Interviewer: The target is a SnoaL-like domain-containing protein from Pseudomonadota.

Its sequence is: MIGGLKIVDSSSNALYTRQIHAYVKALERGDVEAICALFTPDAQIVSPFLGRMQPAPFFAKVAAASGESAIAPTDVCVSASGARRAMGYLVYDWGLKDGSSVRFECVDVFEFDANGLIERMVIVYDTHPIRDVVGDKYA

The starting minibinder is: SLLEELLRESENPDFVRAALERFRGKARTMEEFKALSPSDKQLIAMFLMFNGITLEQLFGVLN

Co-folded model of the target and the binder:
Amino acid sequence: MIGGLKIVDSSSNALYTRQIHAYVKALERGDVEAICALFTPDAQIVSPFLGRMQPAPFFAKVAAASGESAIAPTDVCVSASGARRAMGYLVYDWGLKDGSSVRFECVDVFEFDANGLIERMVIVYDTHPIRDVVGDKYA
Amino acid sequence: SLLEELLRESENPDFVRAALERFRGKARTMEEFKALSPSDKQLIAMFLMFNGITLEQLFGVLN
């Protein structure tokens, strides 16, 4: 124990960290097959805008909308509780197909199965600009 | 049409309609888009990304 805190056995957390870095690298290069290989077949992507989607159709849409992108070095946070969960703080310089670019900032929360595949990803970002128009559609 | 596809593919077509009305009031051209706040740009970019469309396609729906 260090400073009164238990050191959680980090072997699973190291795996989750590697998986998130693999995800970010595949995402940056637009490699839909490599991205989807990190997910379980029935995985869910959850977003305030979309509700629930499956990885293949979601990342196909991302690739269709995207041009060149750059992702800043990703900060990965792992669970102190031993849960099969980790988070990545992502900052994109996201290129659209028409050559414009947008800074995009989010936190992705990843939940893993026993084998280290992603079974659920929650994309957390600011929806404030549109939230009052549509009410609460996340239920 | 692209509008019909966006509405058909959405779990919540009312949300899509509301989002499009908001965007129509914000930017209908590339020039207007570039002048938007970072928050508005990010929201539009997310709509494009999640629906798999380009800005040019969005402007076609908005105009």

All structures and outcomes here are computed predictions, not measurements. What happens with the binder swap R22Y?

Designer: Predicted affinity increases greatly, and this candidate becomes the baseline. In the binder's second helix, arginine only grazes target P129 and V133, whereas tyrosine rests against both and reaches I130. An aromatic ring probably suits this nonpolar helical patch better than a flexible, charged side chain does. The gain comes despite lost contacts with target L96, K97 and D98.

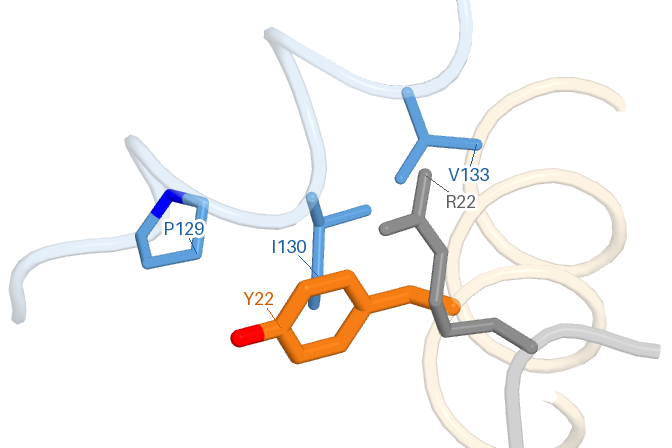
R22Y beside target P129, I130 and V133, with the old side chain gray, the new one orange and target residues blue. The close-ups each come from a single predicted structure, whose polar contacts are dashed; a bond that most other predictions lack is treated as absent in the text.

Interviewer: What about E9R, in the first helix?

Designer: Predicted binding is weaker, so E9 stays. The glutamate forms a salt bridge with target K61. Arginine still touches that lysine but puts a positive charge next to it, which likely turns attraction into repulsion.

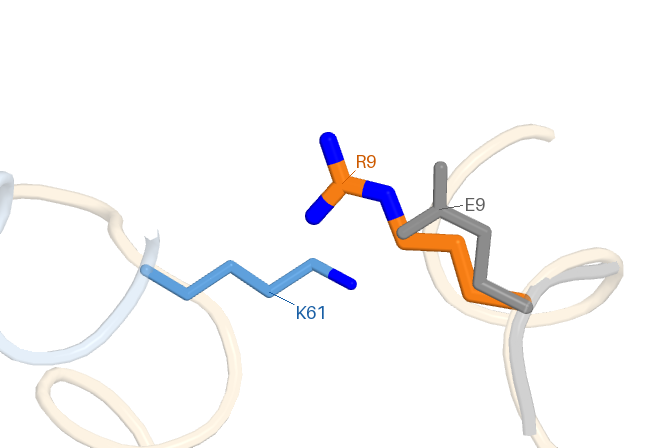
E9R with target K61.

Interviewer: How does L48F fare in the fourth helix?

Designer: The modelled interface deteriorates sharply, and the swap is dropped. Leucine lies against target W94, while phenylalanine finds no lasting contact. Elsewhere, binder E11 loses its hydrogen bond to the backbone of target R52. Both side chains are hydrophobic, so the trouble may be the ring's size and shape.

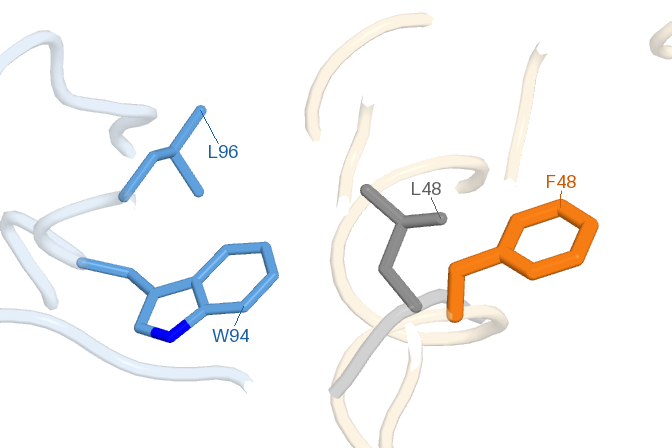
L48F with target W94 and L96.

Interviewer: And G52A, in the loop after that helix?

Designer: It is predicted to be harmful, so glycine remains. G52 sits lightly against target K61, A64 and A65, and alanine makes firmer contact with K61. Those contacts don't explain the decline. The loop may need a backbone shape that glycine adopts more easily.

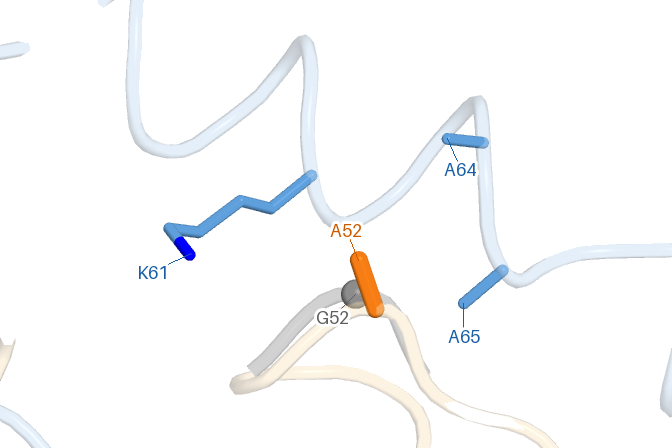
G52A near target K61, A64 and A65.

Interviewer: Back in the fourth helix, what does L43S do?

Designer: Predicted affinity decreases, and the baseline keeps leucine. L43 nestles among target Y125, P129 and I130, but serine only brushes P129. Neighboring binder Q42 also loses its hydrogen bond to the backbone of target E105. A small polar side chain probably leaves this hydrophobic surface poorly covered.

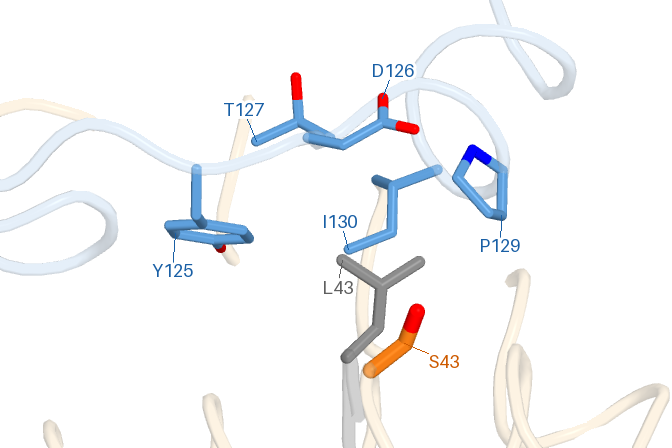
L43S with target Y125, P129 and I130.

Interviewer: What about S10L, in the loop after the first helix?

Designer: It is predicted to destabilize the complex severely and is not kept. Serine hydrogen-bonds to the backbone of target F49 and touches target L50. With leucine, the binder cannot be placed reliably on the target, so there are no trustworthy new contacts to explain the result.

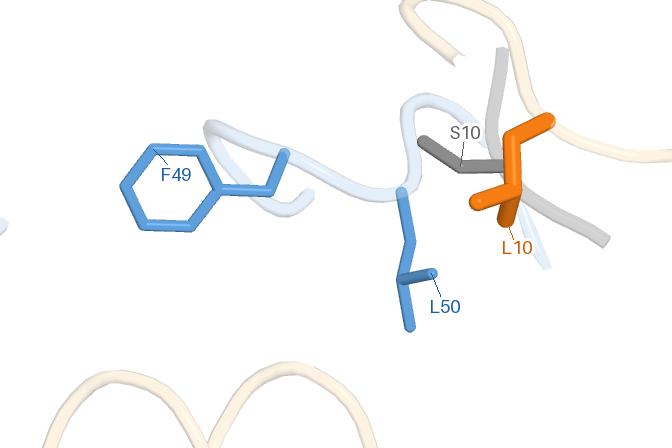
S10L with target F49 and L50.

Interviewer: How does the loop swap G52L turn out?

Designer: Predicted binding is much weaker, and G52 stays. Where glycine makes only glancing contact, leucine presses against target F58 and K61. Meanwhile, binder S10 and E11 lose their hydrogen bonds to the target backbone at F49 and L50. Since alanine is also unfavorable, though less so, I infer that added bulk here disturbs how the binder sits.

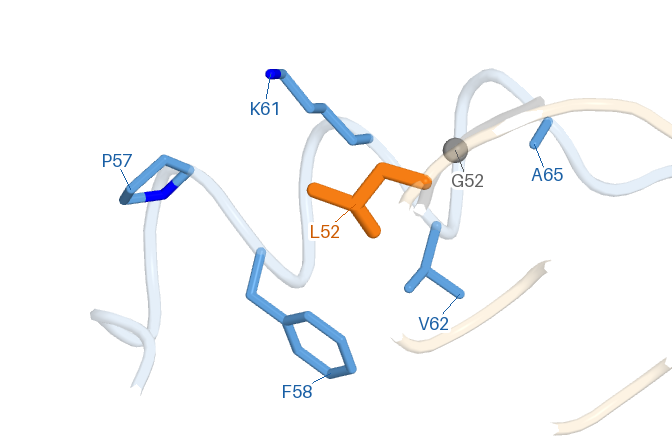
G52L with target F58, K61 and A65.

Interviewer: What happens with F15N, in the second helix?

Designer: The modelled interface improves, so the baseline now carries both R22Y and F15N. Phenylalanine contacts target P48, F49, T127 and I130. Asparagine keeps only F49, but adds a hydrogen bond to its backbone. The preceding binder loop also changes its hold: N12 takes up contacts with target F49 and L50 as S10 and E11 give them up. The smaller residue may let this region settle more comfortably.

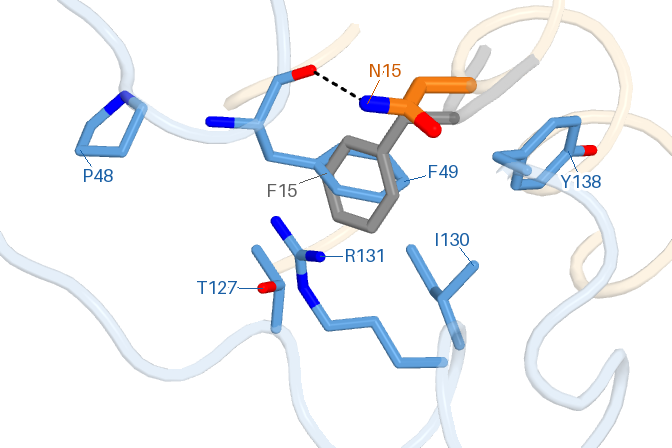
F15N with target P48, F49, T127 and I130.

Interviewer: On that baseline, what does F50E do in the fourth helix?

Designer: Predicted affinity falls steeply, so phenylalanine is retained. Its ring sits among target S47, L50, G51, M53 and F58. Glutamate hydrogen-bonds to target S47 and Y125, but those bonds probably cannot repay the cost of taking a charge out of water and into a largely nonpolar site. Binder N12 and N15 also lose their bonds to the backbone of target F49.

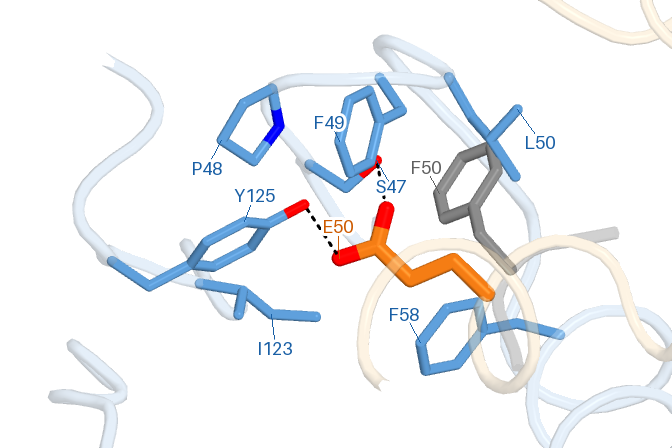
F50E with target S47, L50, F58 and Y125.

Interviewer: And N15G, in the second helix?

Designer: It is predicted to be harmless but no real help, so the baseline keeps N15. Glycine gives up the hydrogen bond and contact with target F49 and merely skims V134, while binder F47 gains contact with target L50. The asparagine's bond therefore looks dispensable, and the benefit of F15N may come mostly from removing the ring.

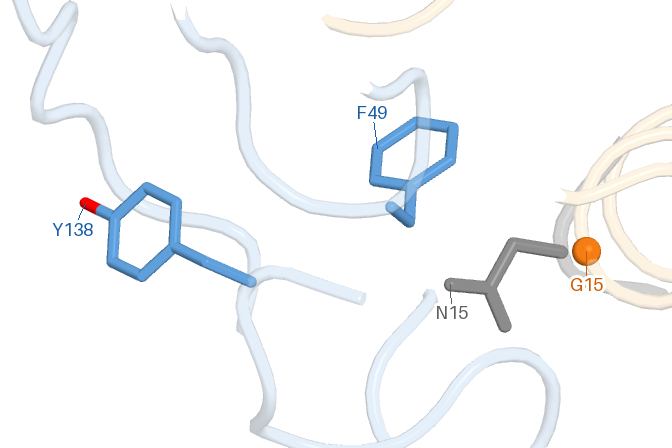
N15G with target F49 and Y138.

Interviewer: What comes of L48M, in the fourth helix?

Designer: The swap is predicted to be very harmful and is discarded. In this baseline, leucine leans on target L96. Methionine hardly reaches it, and binder T54 loses contact with target K97. Taken with L48F, this suggests that the site needs leucine's branched shape as well as its hydrophobicity.

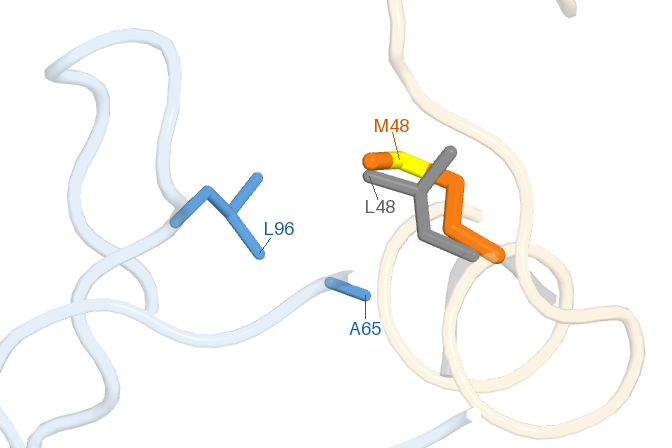
L48M with target A65 and L96.

Interviewer: How about A19W, in the second helix?

Designer: Predicted binding is far weaker, so alanine stays. A19 only just meets target F49 and I130, while tryptophan engages both and adds V134. However, binder N12 loses its hold on target F49 and L50, and binder F23 parts from I130. The large ring may win its own contacts by displacing others.

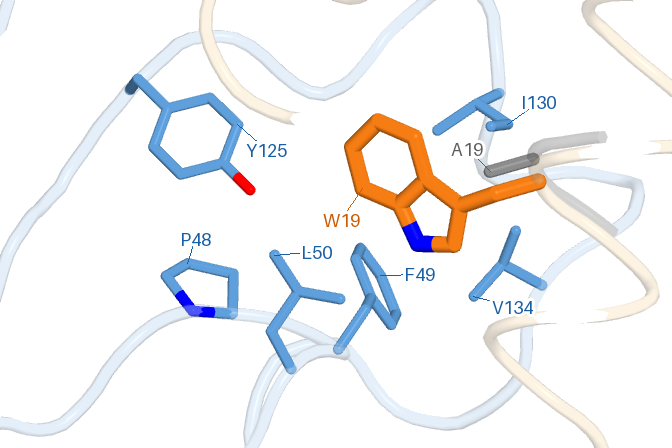
A19W with target F49, I130 and V134.

Interviewer: What does M46V do in the fourth helix?

Designer: The modelled interface deteriorates, and M46 is kept. Both side chains touch target F104 and Y125, so the immediate partners don't explain it. Binder N12 and N15 do lose contacts with target F49. Perhaps the shorter valine, which also favors helices less, changes how the binder rests on the target.

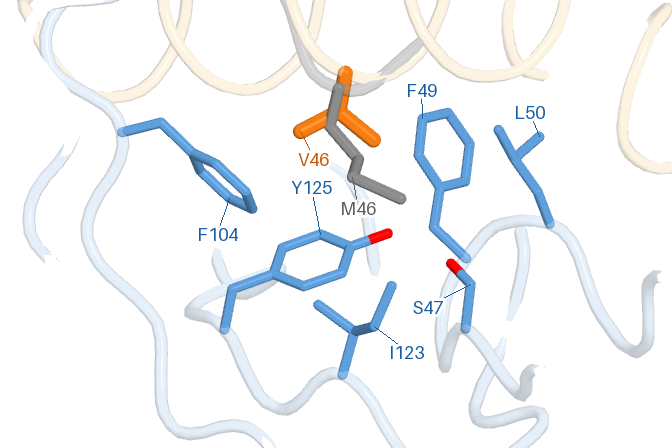
M46V with target F104 and Y125.

Interviewer: And Y22T, in the second helix?

Designer: There is a large decrease in predicted affinity, so tyrosine remains. Y22 spans target P129, I130 and V133, whereas threonine reaches only I130. Binder A18 also loses target V134. With both arginine and threonine ranking well below tyrosine, broad coverage by a ring seems to be what this patch rewards.

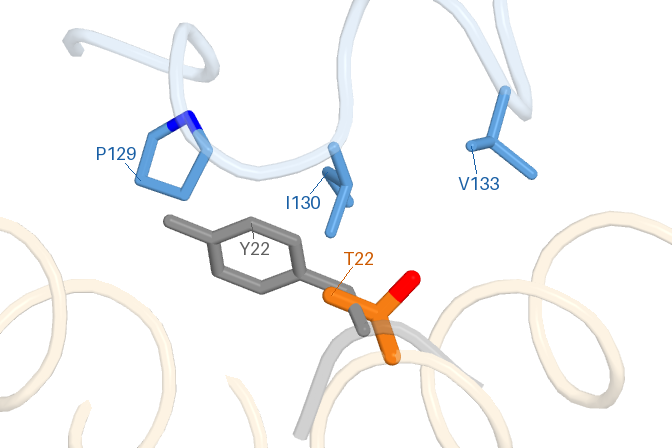
Y22T with target P129, I130 and V133.

Interviewer: How does F50L, in the fourth helix, compare with the baseline?

Designer: It is predicted to destabilize the complex and is set aside. Leucine keeps contact with target L50 and F58 and adds Y125, but loses S47, G51 and M53. The penalty is smaller than with glutamate, which suggests that nonpolar character matters here and that the aromatic ring fills the site better.

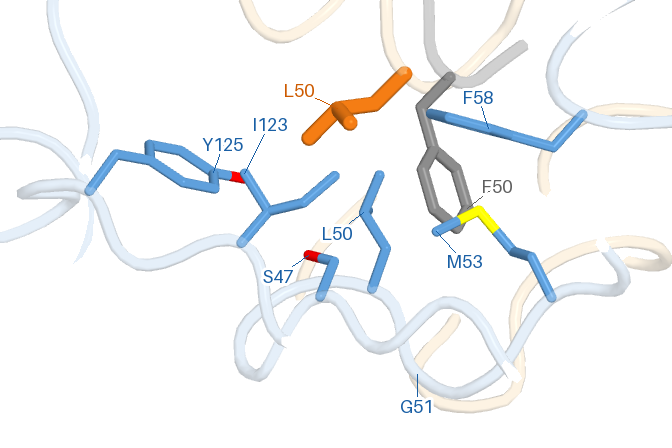
F50L with target S47, L50, M53, F58 and Y125.

Interviewer: What about E11K, in the loop between the first two helices?

Designer: Predicted binding weakens, so the baseline keeps glutamate. E11 forms a salt bridge with target R52 and a hydrogen bond to its backbone. Lysine loses both and is left with only faint contact. As at binder position 9, a negative charge appears to suit the positive target residue opposite.

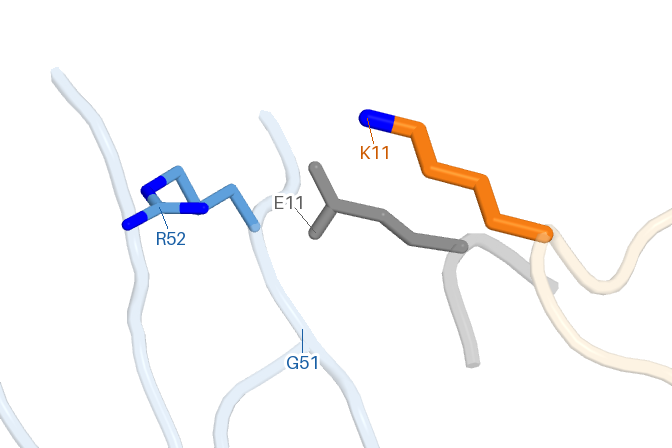
E11K with target G51 and R52.

Interviewer: What happens with D14E, in the second helix?

Designer: Predicted affinity is essentially unchanged, and D14 stays. Aspartate touches target Y138, while the longer glutamate has no consistent partner. That contact probably contributes little.

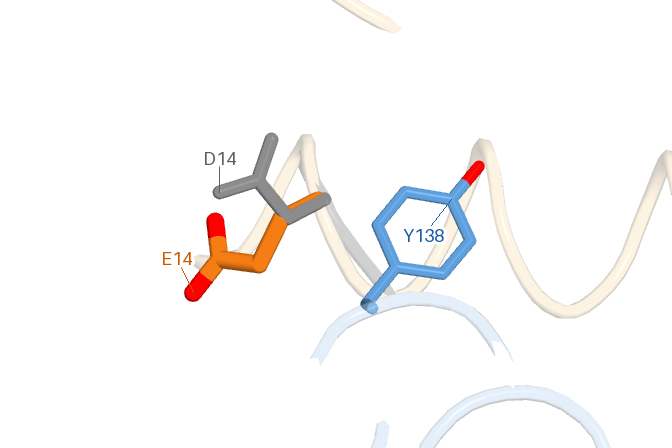
D14E with target Y138.

Interviewer: How does M30Y fare in the third helix?

Designer: The modelled interface deteriorates badly, so methionine is retained. M30 lies against target D98, which tyrosine scarcely touches. Farther away, binder N12 loses its contacts with target F49 and L50. The stiffer ring may alter how the binder's helices sit, but the local change alone doesn't explain so large a decline.

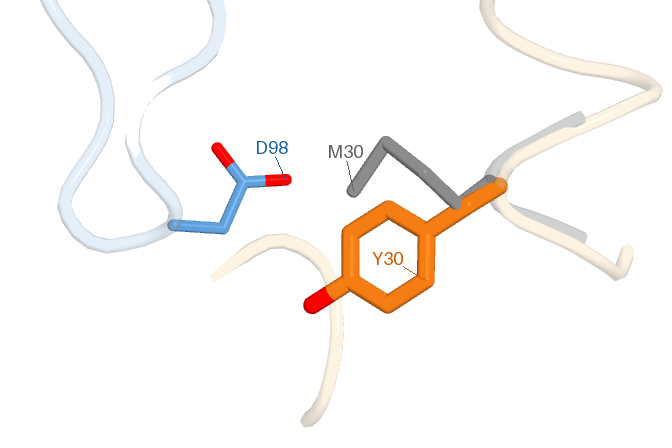
M30Y with target D98.

Interviewer: And N12V, in the loop before the second helix?

Designer: This candidate is predicted to destabilize the complex greatly and is not carried forward. Asparagine hydrogen-bonds to the backbone of target F49 and rests against target L50. Valine, whose side chain cannot hydrogen-bond, holds no stable contact. The binder shifts, breaking the links from its E9 to target K61 and from its E11 to target R52. N12 thus seems to help position this whole stretch.

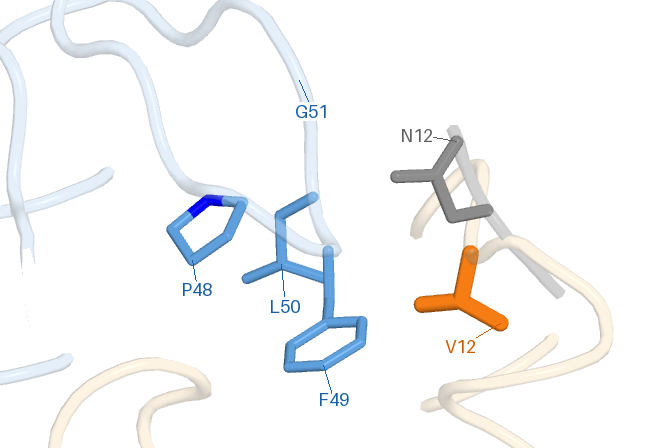
N12V with target F49 and L50.

Interviewer: Which candidate ranks best overall?

Designer: The one carrying R22Y and F15N, with a confidently modelled interface and much stronger predicted binding than the start.

Its sequence is: SLLEELLRESENPDNVRAALEYFRGKARTMEEFKALSPSDKQLIAMFLMFNGITLEQLFGVLN

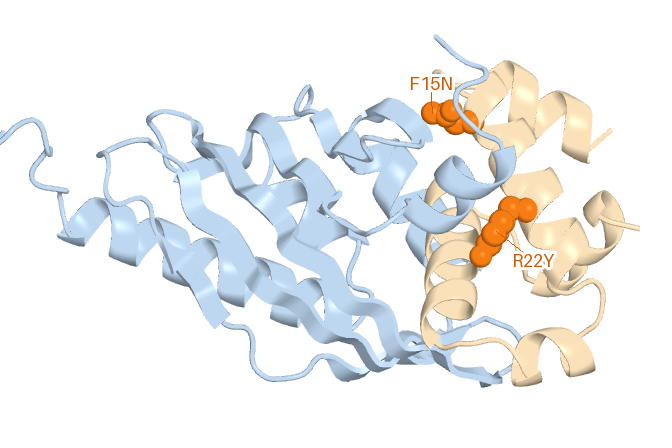
The whole final complex, with the target pale blue, the binder pale orange and the side chains changed by R22Y and F15N as orange spheres.

Interviewer: What does this target want from a binder?

Designer: The predictions favor a hydrophobic center on the binder's fourth helix. That means aromatic F50 against target L50, M53 and F58, methionine at 46 against F104 and Y125, leucine at 43 against Y125, P129 and I130, and leucine at 48 beside L96. Binder M49 and Q42 also make contacts from this helix, though no swap tests them. On the second helix, the predictions favor tyrosine at 22, covering target P129, I130 and V133.

Beside that center, they favor matched polar groups: acidic residues at binder positions 9 and 11, facing target K61 and R52, and asparagine at 12, bonding to the backbone of target F49. Some binder positions do best when small, with asparagine or glycine at 15, alanine at 19 and glycine at 52.

They disfavor bulk at those small positions, positive charge at 9 or 11, glutamate at 50, and short polar residues at 22 or 43. The hydrophobic swaps at 10 and 12 and tyrosine at 30 also fare poorly. Even exchanging one nonpolar side chain for another at 46, 48 or 50 lowers predicted affinity, so shape appears to matter along with chemistry.